# A nanobody against a thioredoxin-like fold domain-containing protein

We start with a nanobody, a single antibody domain, that rests its three binding loops (CDR1 to CDR3) and part of its framework against a largely helical surface. That surface belongs to our target, a thioredoxin-like fold domain-containing protein. Every structure and every effect on binding here comes from computation, and none has been measured.

Here is the nanobody: EVQLVESGGGLVQAGGSLRLSCVASGITISGRYMAWYRQPPGNERDWVATITPTKQVYADSVKGRFTVSRDNAKNTLYLQMNSLEPEDTATYYCWDIERFIWGQGTLVTVSS

And here is the target: MGMGVSHYAQQTRPRKGENNRRGTLLTLMGAVFVRDVWAPARINEDVIPYLKENKPNQVEIIFRQLVQPWHPSSTLVHESALAVERVSPDSFWAYSVALFAQQRDFFDVNVVNETRNQTYQRLAELAGSVGIDKDEVYKLLFIADKPDGDSYNIGNQVTNDLKFITKAARQVSAHVTPTVYFNGVVEGSISSGWTLDQWAEWIQKNVV

Computed backbone of the complex, before any changes:
């Protein structure tokens, strides 16, 4: 597995010159179309600030995408996050948060009568609203309506990235969202409904 | 508790100016992604402007007329609106994109 994977990394790592040798990886598998009360709001509002204040430089947070194919636009929104990663990697988390906050705009009934490229344009506009070059994002997503020679099904410029993240999710047995991994191992006790107090208790016990 | 409170709306004649304020409490806005949205009467909420840690971005319909800024000492986000048009009539909302937090809104009415 030597290929790049799109993810958000909120870096905390051992600081040089301190006797803190702990590296801790918290991997969040998330998808657009999870319920409104879950992880981006809680993680962004409460957990990340708690970690920054109480466990500075000790935890790397990685967000990994999980496509939900029973909602066809789930593929399109995840492709847009992959395009954002290529255009402006430092903005991946801000875009992902904006996308989760506005995910209803891409629910089945809101996309069923628009073309795939029209949905990509709306996703590129969303990227623009958080300071990302919307034209570069759209360029990566756009699909021309003519074949490349005899090839009708080559996808767009992030299709291989999407294949990779899908393969990676399958290799770690991720099939529901949200799923949390701690140092590479699934942490089944953590749920999308956890309060900050539940997160804080778990963090204090497990991140030393 | 985190709260965002907008103010500064009102009635203004076309061509006029207003400055909207969004005072944050329970959160420090410095270095955050903060945005202004507006909802015209009977319409969907539209993006207006965003201030990022490094730059300001604007919807095409307001570019050159509106300026977003923040005062970190007052923990306040601003929207300076110049050359107002009747189409700018809307309830304006402040939004902390990273925390999914909206304000209550302030009504701006632009008369011809």
């Amino acid at each position: 597995m030597g290929m790049g994977v799109s993810h958000y990394a909120q870096q905390t790592r051992p600081r040089k010159g301190e006797n803190n040798r702990r590296g801790t990886l918290l991997t969040l598998m998330g998808a657009v179309f999870v319920r409104d009360v879950w992880a981006p709001a809680r993680i962004n509002e409460d957990v990340i600030p708690y970690l920054k204040e109480n466990k500075p430089n000790q935890v790397e947070i990685i967000f990994r995408q999980l496509v939900q194919p029973w909602h066809p636009s789930s593929t399109l929104v995840h492709e847009s996050a992959l395009a954002v990663e290529r255009v402006s990697p430092d903005s991946f988390w801000a875009y992902s948060v904006a996308l989760f906050a506005q995910q209803r705009d891409f629910f089945d009934v809101n996309v069923v009568n628009e073309t795939r490229n029209q949905t990509y344009q709306r996703l590129a506009e969303l990227a623009g609203s958080v300071g990302i070059d919307k034209d570069e994002v759209y360029k990566l997503l756009f699909i021309a309506d003519k074949p490349d020679g005899d090839s009708y099904n080559i996808g767009n410029q992030v299709t291989n990235d999407l294949k990779f993240i899908t393969k990676a999710a399958r290799q770690v047995s991720a099939h529901v969202t949200p799923t949390v991994y701690f140092n590479g191992v699934v942490e089944g006790s953590i749920s999308s409904g956890w309060t900050l107090d539940q997160w804080a208790e778990w963090i204090q016990k497990n991140v030393v | 508790e985190v709260q965002l409170v907008e103010s500064g709306g009102g009635l203004v004649q076309a061509g006029g100016s207003l400055r909207l304020s969004c005072v944050a409490s329970g959160i420090t806005i410095s270095g955050r992604y903060m945005a202004w949205y507006r909802q015209p009467p009977g319409n969907e909420r539209d993006w207006v402007a965003t201030i990022t840690p490094t730059k300001q971005v604007y919807a095409d319909s307001v570019k050159g007329r509106f300026t977003v800024s923040r005062d970190n000492a007052k923990n306040t986000l601003y929207l300076q609106m110049n050359s107002l048009e009747p189409e700018d009539t809307a309830t304006y909302y402040c939004w902390d994109i990273e925390r999914f937090i909206w304000g209550q809104g302030t009504l701006v009415t632009v008369s011809s």

We number each chain sequentially, without an antibody numbering scheme. In the binder's CDR3, Trp95, Ile97 and Phe100 lie along the target helix that carries Ala94, Val97, Ala98 and Ala101, while the binder's Glu98 and Arg99 reach target Asn44 and Glu45. Tyr33, in CDR1, leans on target Ala94 and Val130, and CDR2 meets target Ser129 and Gly131. From the framework, Tyr37 hydrogen bonds to target Gln102 and Trp47 touches target Ser129.

In each round, we compare a mutation with the baseline, the best design so far.

## Round 1: Ile97 to Phe

The binder's Ile97 sits against target Ala98 and Val130, and we replace it with an aromatic phenylalanine. This is predicted to destabilize the complex greatly, so isoleucine stays. The variant cannot be placed reliably on the target, which leaves its contacts unknown. A rigid ring may fit this nonpolar spot less well than a compact, branched chain.

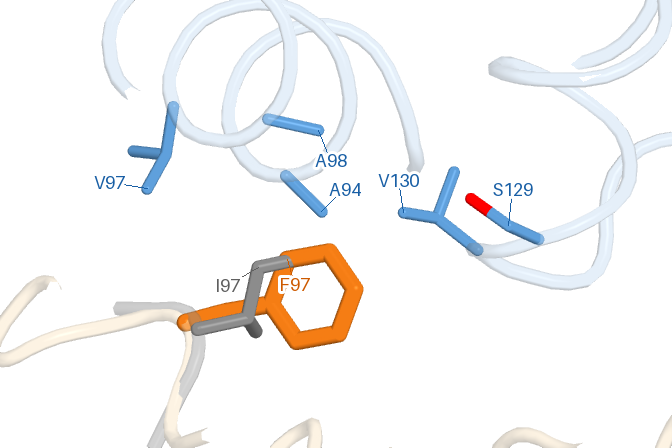
Binder Ile97 (gray) to Phe (orange), with target residues including Ala98 and Val130 in blue. Each close-up shows one of several predicted models, with close polar atoms joined by dashes; the description keeps to bonds found in a majority of the models.

## Round 2: Tyr33 to Ser

Now we move to CDR1, where Tyr33 covers target Ala94 and Val130, and shrink it to serine. The variant scores far below the baseline and is dropped. Its position on the target is uncertain, but a hydroxyl on such a short side chain probably cannot replace the ring's broad contact surface.

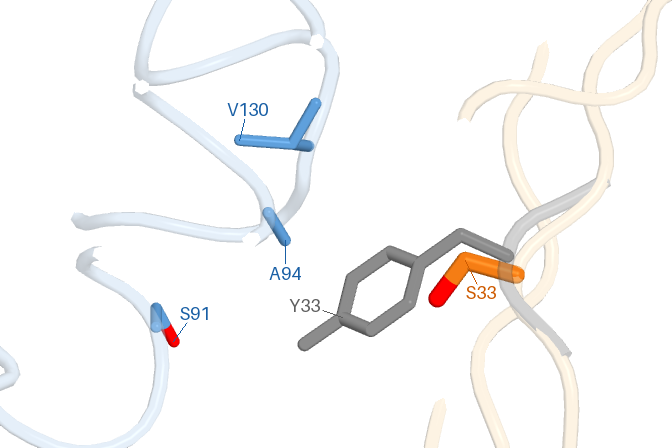
Binder Tyr33 to Ser, laid onto the baseline's pose beside target Ser91, Ala94 and Val130.

## Round 3: Ile97 to Lys

Back in CDR3, lysine takes the place of Ile97 next to target Ala98 and Val130. We expect a much weaker binder, and we keep the baseline. No dependable arrangement emerges for the pair. One likely cost is taking a charged amino group out of water and putting it among nonpolar side chains.

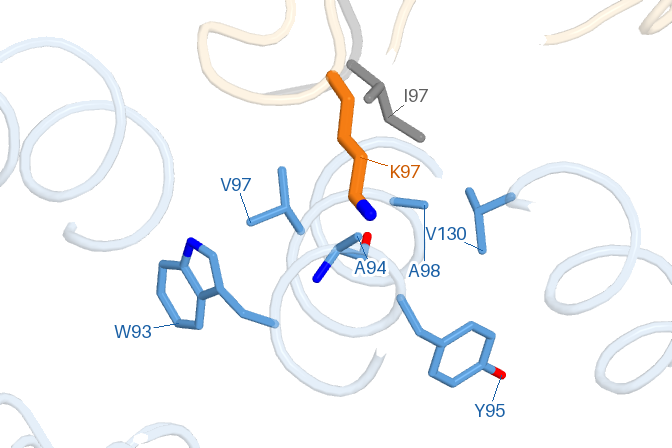
Binder Ile97 to Lys, overlaid on the baseline's pose near target Ala94, Ala98 and Val130.

## Round 4: Tyr33 to Glu

What if the binder's Tyr33, on target Ala94 and Val130, becomes glutamate? The mutation is predicted to diminish binding sharply and is not kept. We have no trustworthy contacts to inspect, though neither alanine nor valine has a side chain that could pair with a carboxylate, which may explain the loss.

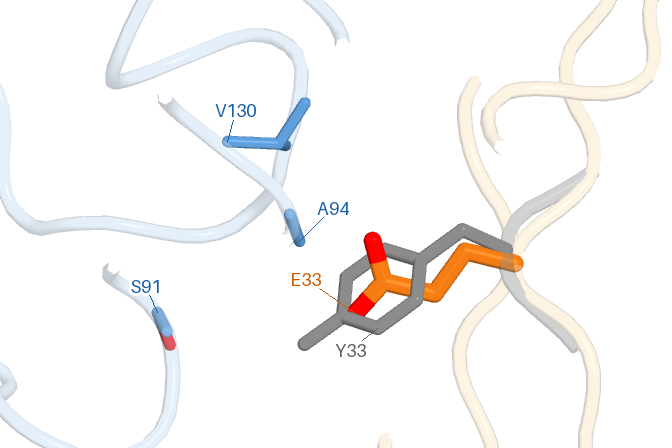
Binder Tyr33 to Glu, superimposed on the baseline's pose with target Ser91, Ala94 and Val130.

## Round 5: Tyr33 to Asn

Asparagine, polar but neutral, replaces the binder's Tyr33 over target Ala94 and Val130. It scores far below the baseline, and we set it aside. The binding geometry is unresolved, but the result suggests that simply losing the ring is costly, even when no charge is introduced.

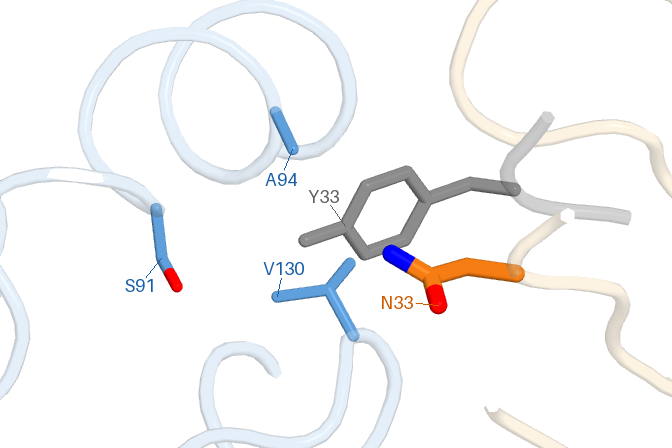
Binder Tyr33 to Asn, near target Ser91, Ala94 and Val130.

## Round 6: Tyr33 to Leu

Next we swap the binder's Tyr33, the partner of target Ala94 and Val130, for hydrophobic leucine. This variant is expected to be a far weaker binder, so tyrosine remains. Without a reliable structure, we can only infer that nonpolar character is insufficient, and that tyrosine's flat shape, reach or hydroxyl matters.

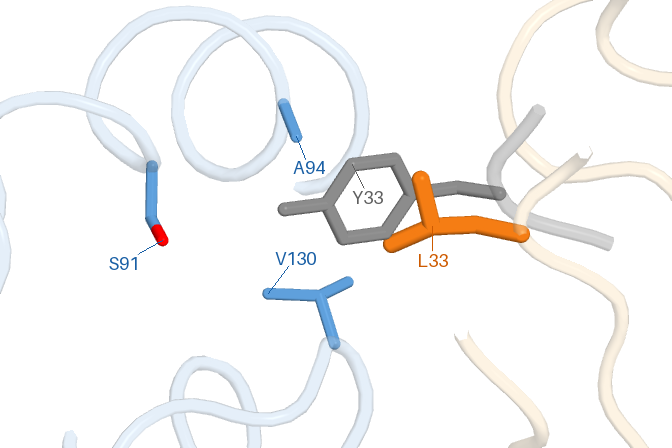
Binder Tyr33 to Leu, with target Ser91, Ala94 and Val130.

## Round 7: Tyr33 to His

Histidine puts a different aromatic ring where the binder's Tyr33 meets target Ala94 and Val130. It is predicted to destabilize the complex severely, and the baseline holds. How this variant would sit is unclear. Its smaller, more polar ring may not span the same surface.

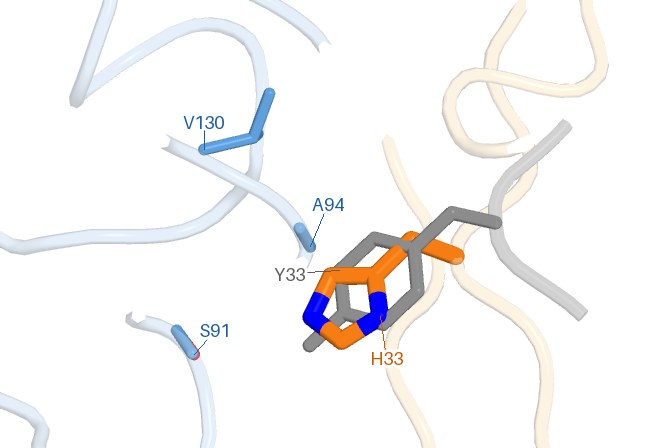
Binder Tyr33 to His, beside target Ser91, Ala94 and Val130.

## Round 8: Tyr33 to Asp

Here the binder's Tyr33, lying on target Ala94 and Val130, becomes aspartate. The design scores far below the baseline and goes no further. Its contacts cannot be assigned, but aspartate plausibly combines the short reach of asparagine with the unpartnered charge of glutamate.

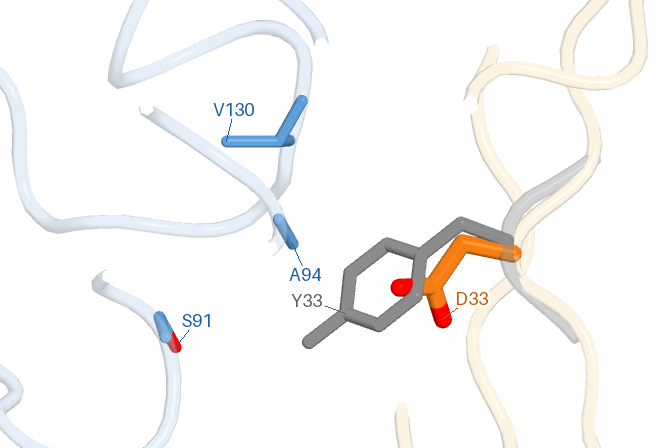
Binder Tyr33 to Asp, laid onto the baseline's pose near target Ser91, Ala94 and Val130.

## Round 9: Ile97 to Tyr

We return to the binder's Ile97, against target Ala98 and Val130, and make it tyrosine. The mutation is predicted to diminish binding, though less drastically than phenylalanine, and isoleucine stays. A ring may again be the awkward feature. With no credible placement, we cannot say why the hydroxyl softens the loss.

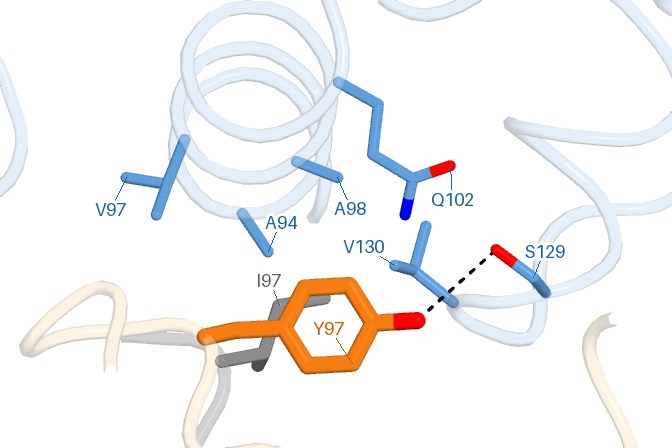
Binder Ile97 to Tyr, among target Ala98, Gln102, Ser129 and Val130.

## Round 10: Ile97 to Gly

Glycine removes the side chain with which the binder's Ile97 touches target Ala98 and Val130. A much weaker binder is expected, so we discard it. The modelled complex is too uncertain to interpret, but glycine could both leave a gap and loosen CDR3. Apparently, avoiding bulk is not enough here.

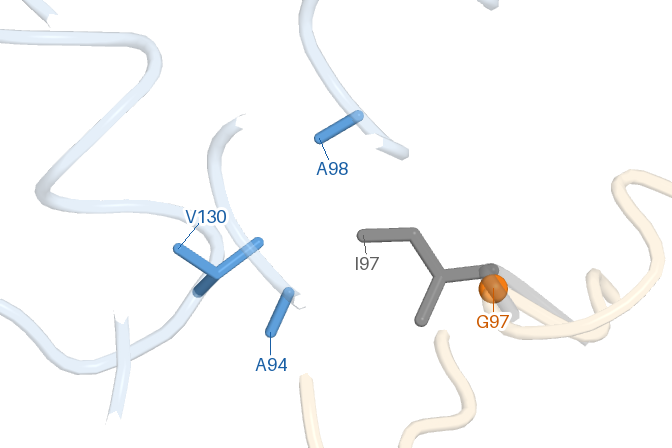
Binder Ile97 to Gly, overlaid on the baseline's pose with target Ala94, Ala98 and Val130.

## Round 11: Tyr33 to Trp

Now tryptophan, with its double ring, replaces the binder's Tyr33 on target Ala94 and Val130. This is predicted to destabilize the complex greatly, and we retain tyrosine. Again the contacts are unknown. Since smaller and larger replacements both lose, the site seems to favor tyrosine's particular dimensions, perhaps together with its hydroxyl.

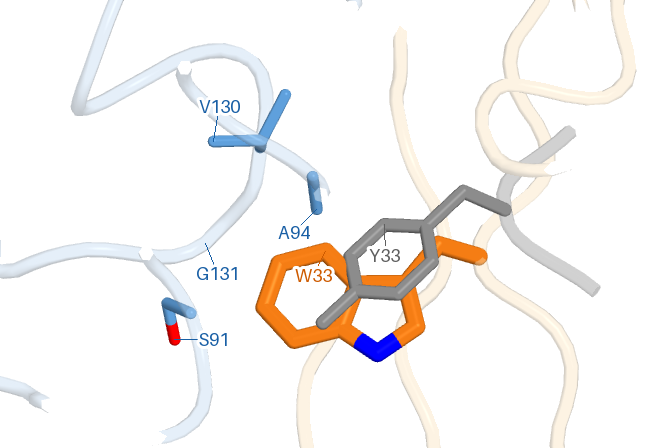
Binder Tyr33 to Trp, with target Ser91, Ala94, Val130 and Gly131.

## Round 12: Thr52 to Ser

Thr52, in CDR2, only grazes target Val130 and Gly131. Changing it to serine keeps the hydroxyl and removes a methyl group. The variant scores below the baseline and is dropped. It has no well-defined placement, and threonine's faint contacts do not explain the loss. Perhaps the branched side chain helps hold the loop in shape.

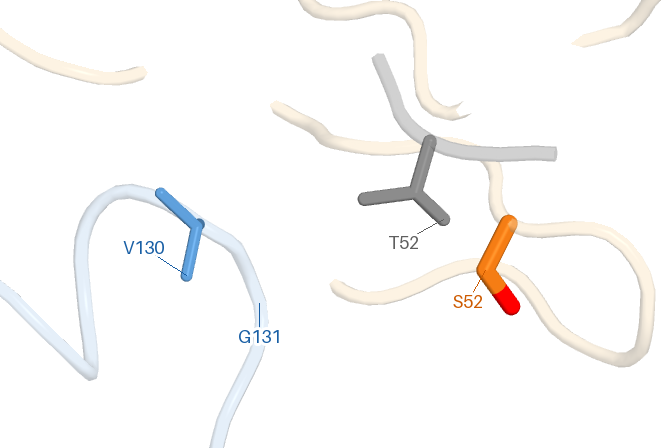
Binder Thr52 to Ser, next to target Val130 and Gly131.

## Round 13: Arg99 to Lys

In CDR3, Arg99 lies against target Glu45 and hydrogen bonds to its backbone. We substitute lysine, which is also positive. Predicted binding is essentially unchanged, so the baseline keeps arginine. Lysine still rests on Glu45 but lacks the hydrogen bond, suggesting that this bond contributes little.

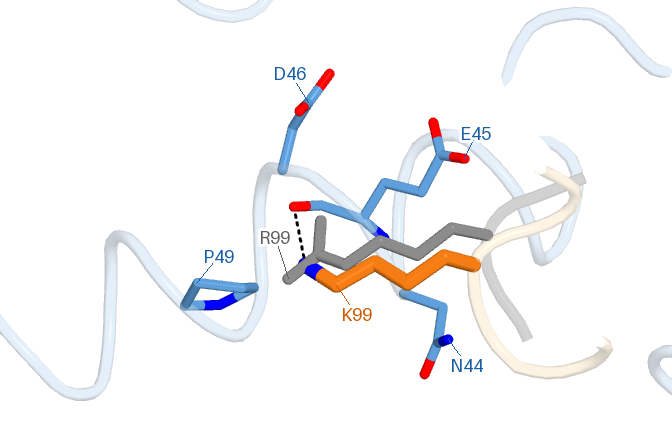
Binder Arg99 to Lys, near target Asn44, Glu45 and Asp46.

## Round 14: Lys55 to Ser

Lys55, in CDR2, touches target Gly131 and hydrogen bonds to its backbone. With serine in its place, the nanobody is expected to be a weaker binder, and we keep lysine. We cannot trust the new geometry, but serine is probably too short to reach the target's loop in the same way.

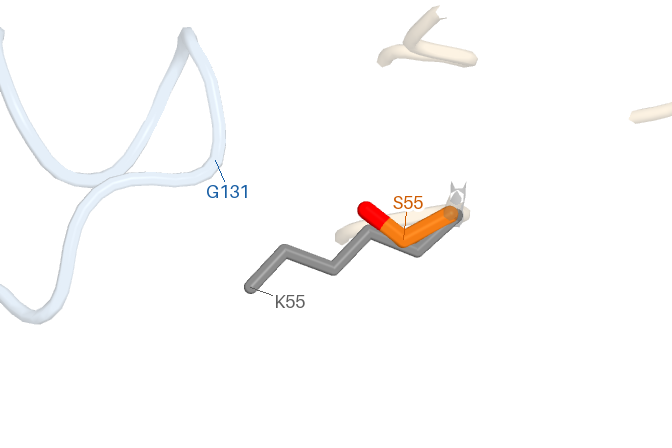
Binder Lys55 to Ser, beside target Gly131.

## Round 15: Phe100 to Asp

The binder's Phe100, in CDR3, presses on target Pro40, Val97, Ala101 and the target's own Phe100. We change it to aspartate. The mutation is predicted to boost binding, and this design becomes our baseline.

Asp100 only brushes target Ala41, Val97 and Ala101. Elsewhere, the binder's Tyr33 gains a hydrogen bond to target Ser91 and loses its packing against Val130, while the binder's Trp95 takes over from Ile97 in close contact with target Ala98.

Why should giving up a hydrophobic contact help? The local contacts do not tell us. Removing the bulky ring may let the rest of the nanobody settle differently, and we have no evidence that the negative charge itself is useful.

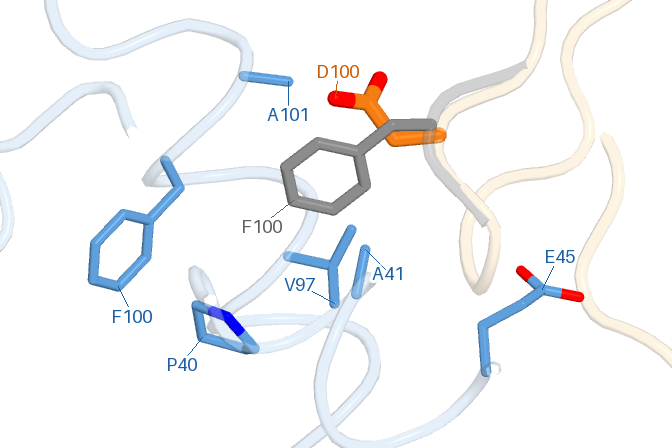
Binder Phe100 to Asp, with target Pro40, Ala41, Val97, Phe100 and Ala101.

## Round 16: Ile97 to Gln

With Asp100 in place, the binder's Ile97 makes only light contact with target Ala94, Val97, Ala98 and Val130. We mutate it to glutamine. The result scores below the baseline, so we carry forward Asp100 alone.

Gln97 hydrogen bonds to the backbone of target Ala94 and lies against Val97 and Ala98. The binder's Asp100 settles onto target Ala101, and its Tyr33 regains target Val130 but loses the bond to Ser91. New contacts, then, need not mean stronger predicted binding. Burying a polar amide may cost more than its hydrogen bond returns.

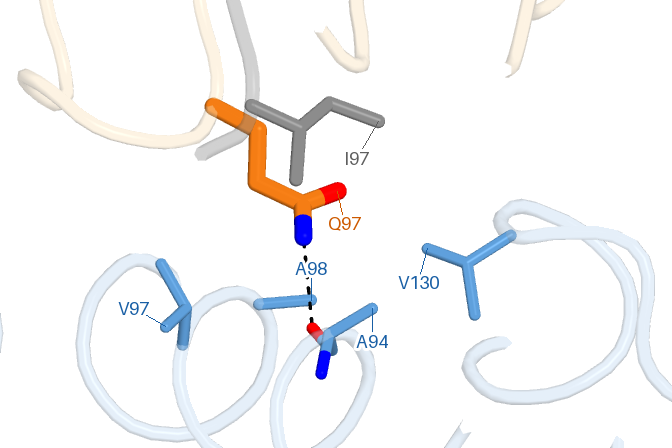
Binder Ile97 to Gln, among target Ala94, Val97, Ala98 and Val130.

## Round 17: Glu98 to Tyr

In the current baseline, Glu98 of CDR3 just skims target Ala41, Asn44, Glu45 and Val97. We replace it with tyrosine. This is predicted to stabilize the complex greatly, and we keep it alongside Asp100.

Tyr98 nestles against target Asn44, Glu45, Trp93, Ala94 and Val97, bridging two helical stretches. The binder's Ile97 recovers target Ala98, its Tyr33 trades the bond to target Ser91 for contact with Val130, and its framework Asp60 gains a salt bridge to target Lys134.

The ring probably fills space that glutamate leaves unused. Removing a negative charge near target Glu45 may help too, although this mutation cannot separate those effects.

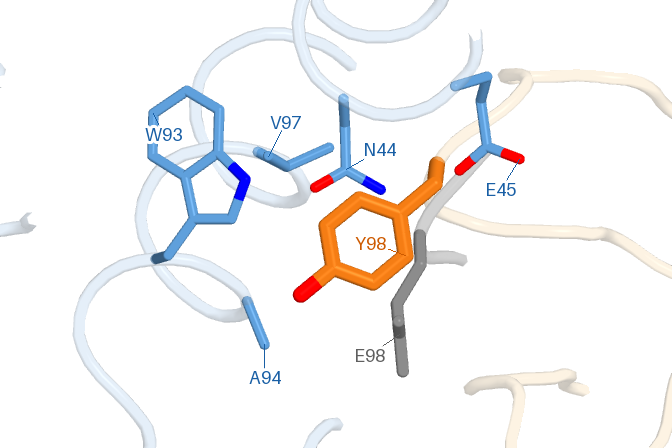
Binder Glu98 to Tyr, with target Asn44, Glu45, Trp93, Ala94 and Val97.

## Phe100 to Asp and Glu98 to Tyr together

Our best design carries these two CDR3 mutations and scores far above the starting nanobody.

Here is its sequence: EVQLVESGGGLVQAGGSLRLSCVASGITISGRYMAWYRQPPGNERDWVATITPTKQVYADSVKGRFTVSRDNAKNTLYLQMNSLEPEDTATYYCWDIYRDIWGQGTLVTVSS

Its interface is predicted with moderate confidence, so we treat individual contacts cautiously. Along with the packing we have followed, the model has salt bridges from the binder's Arg32 to target Glu45, and from its Arg99 to target Glu45 and Asp46.

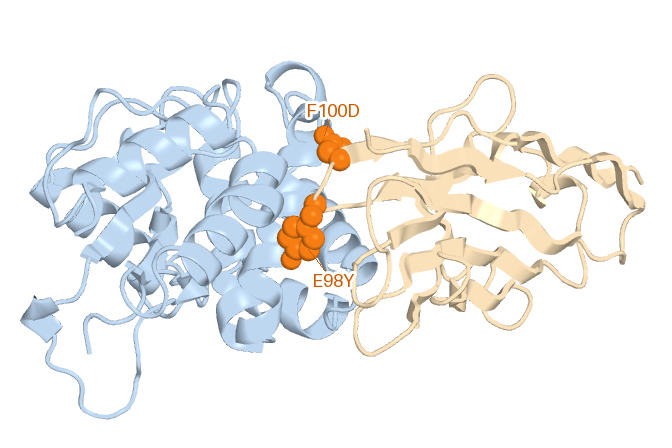
The whole final complex, with the target pale blue, the binder pale orange, and the binder's mutated Tyr98 and Asp100 side chains as orange spheres.

## What this target wants from a binder

The predictions favor closely fitted side chains over the target's nonpolar patch of Trp93, Ala94, Val97, Ala98 and Val130. On the binder, that means tyrosine at 98, which brings the largest gain, tyrosine at 33, and a compact, branched isoleucine at 97. At binder position 100, small aspartate is preferred to phenylalanine, even though it makes little contact.

Around this center, the predictions favor threonine at binder position 52 and a long lysine at 55, reaching target Gly131. At binder position 99, beside the target's acidic residues, arginine and lysine do about equally well in the starting design. The binder's Tyr37, Trp47, Thr50, Val57 and Trp95 also contact the target in both the starting and final models, but no mutation tests their importance.

As for what to avoid, the predictions argue against replacing the binder's Tyr33, even with histidine or tryptophan, against a ring, a polar or charged group, or glycine at its position 97, and against trimming its positions 52 or 55 to serine. They favor a snug, largely hydrophobic center, with charged side chains placed where they can meet target Glu45, Asp46 and Lys134.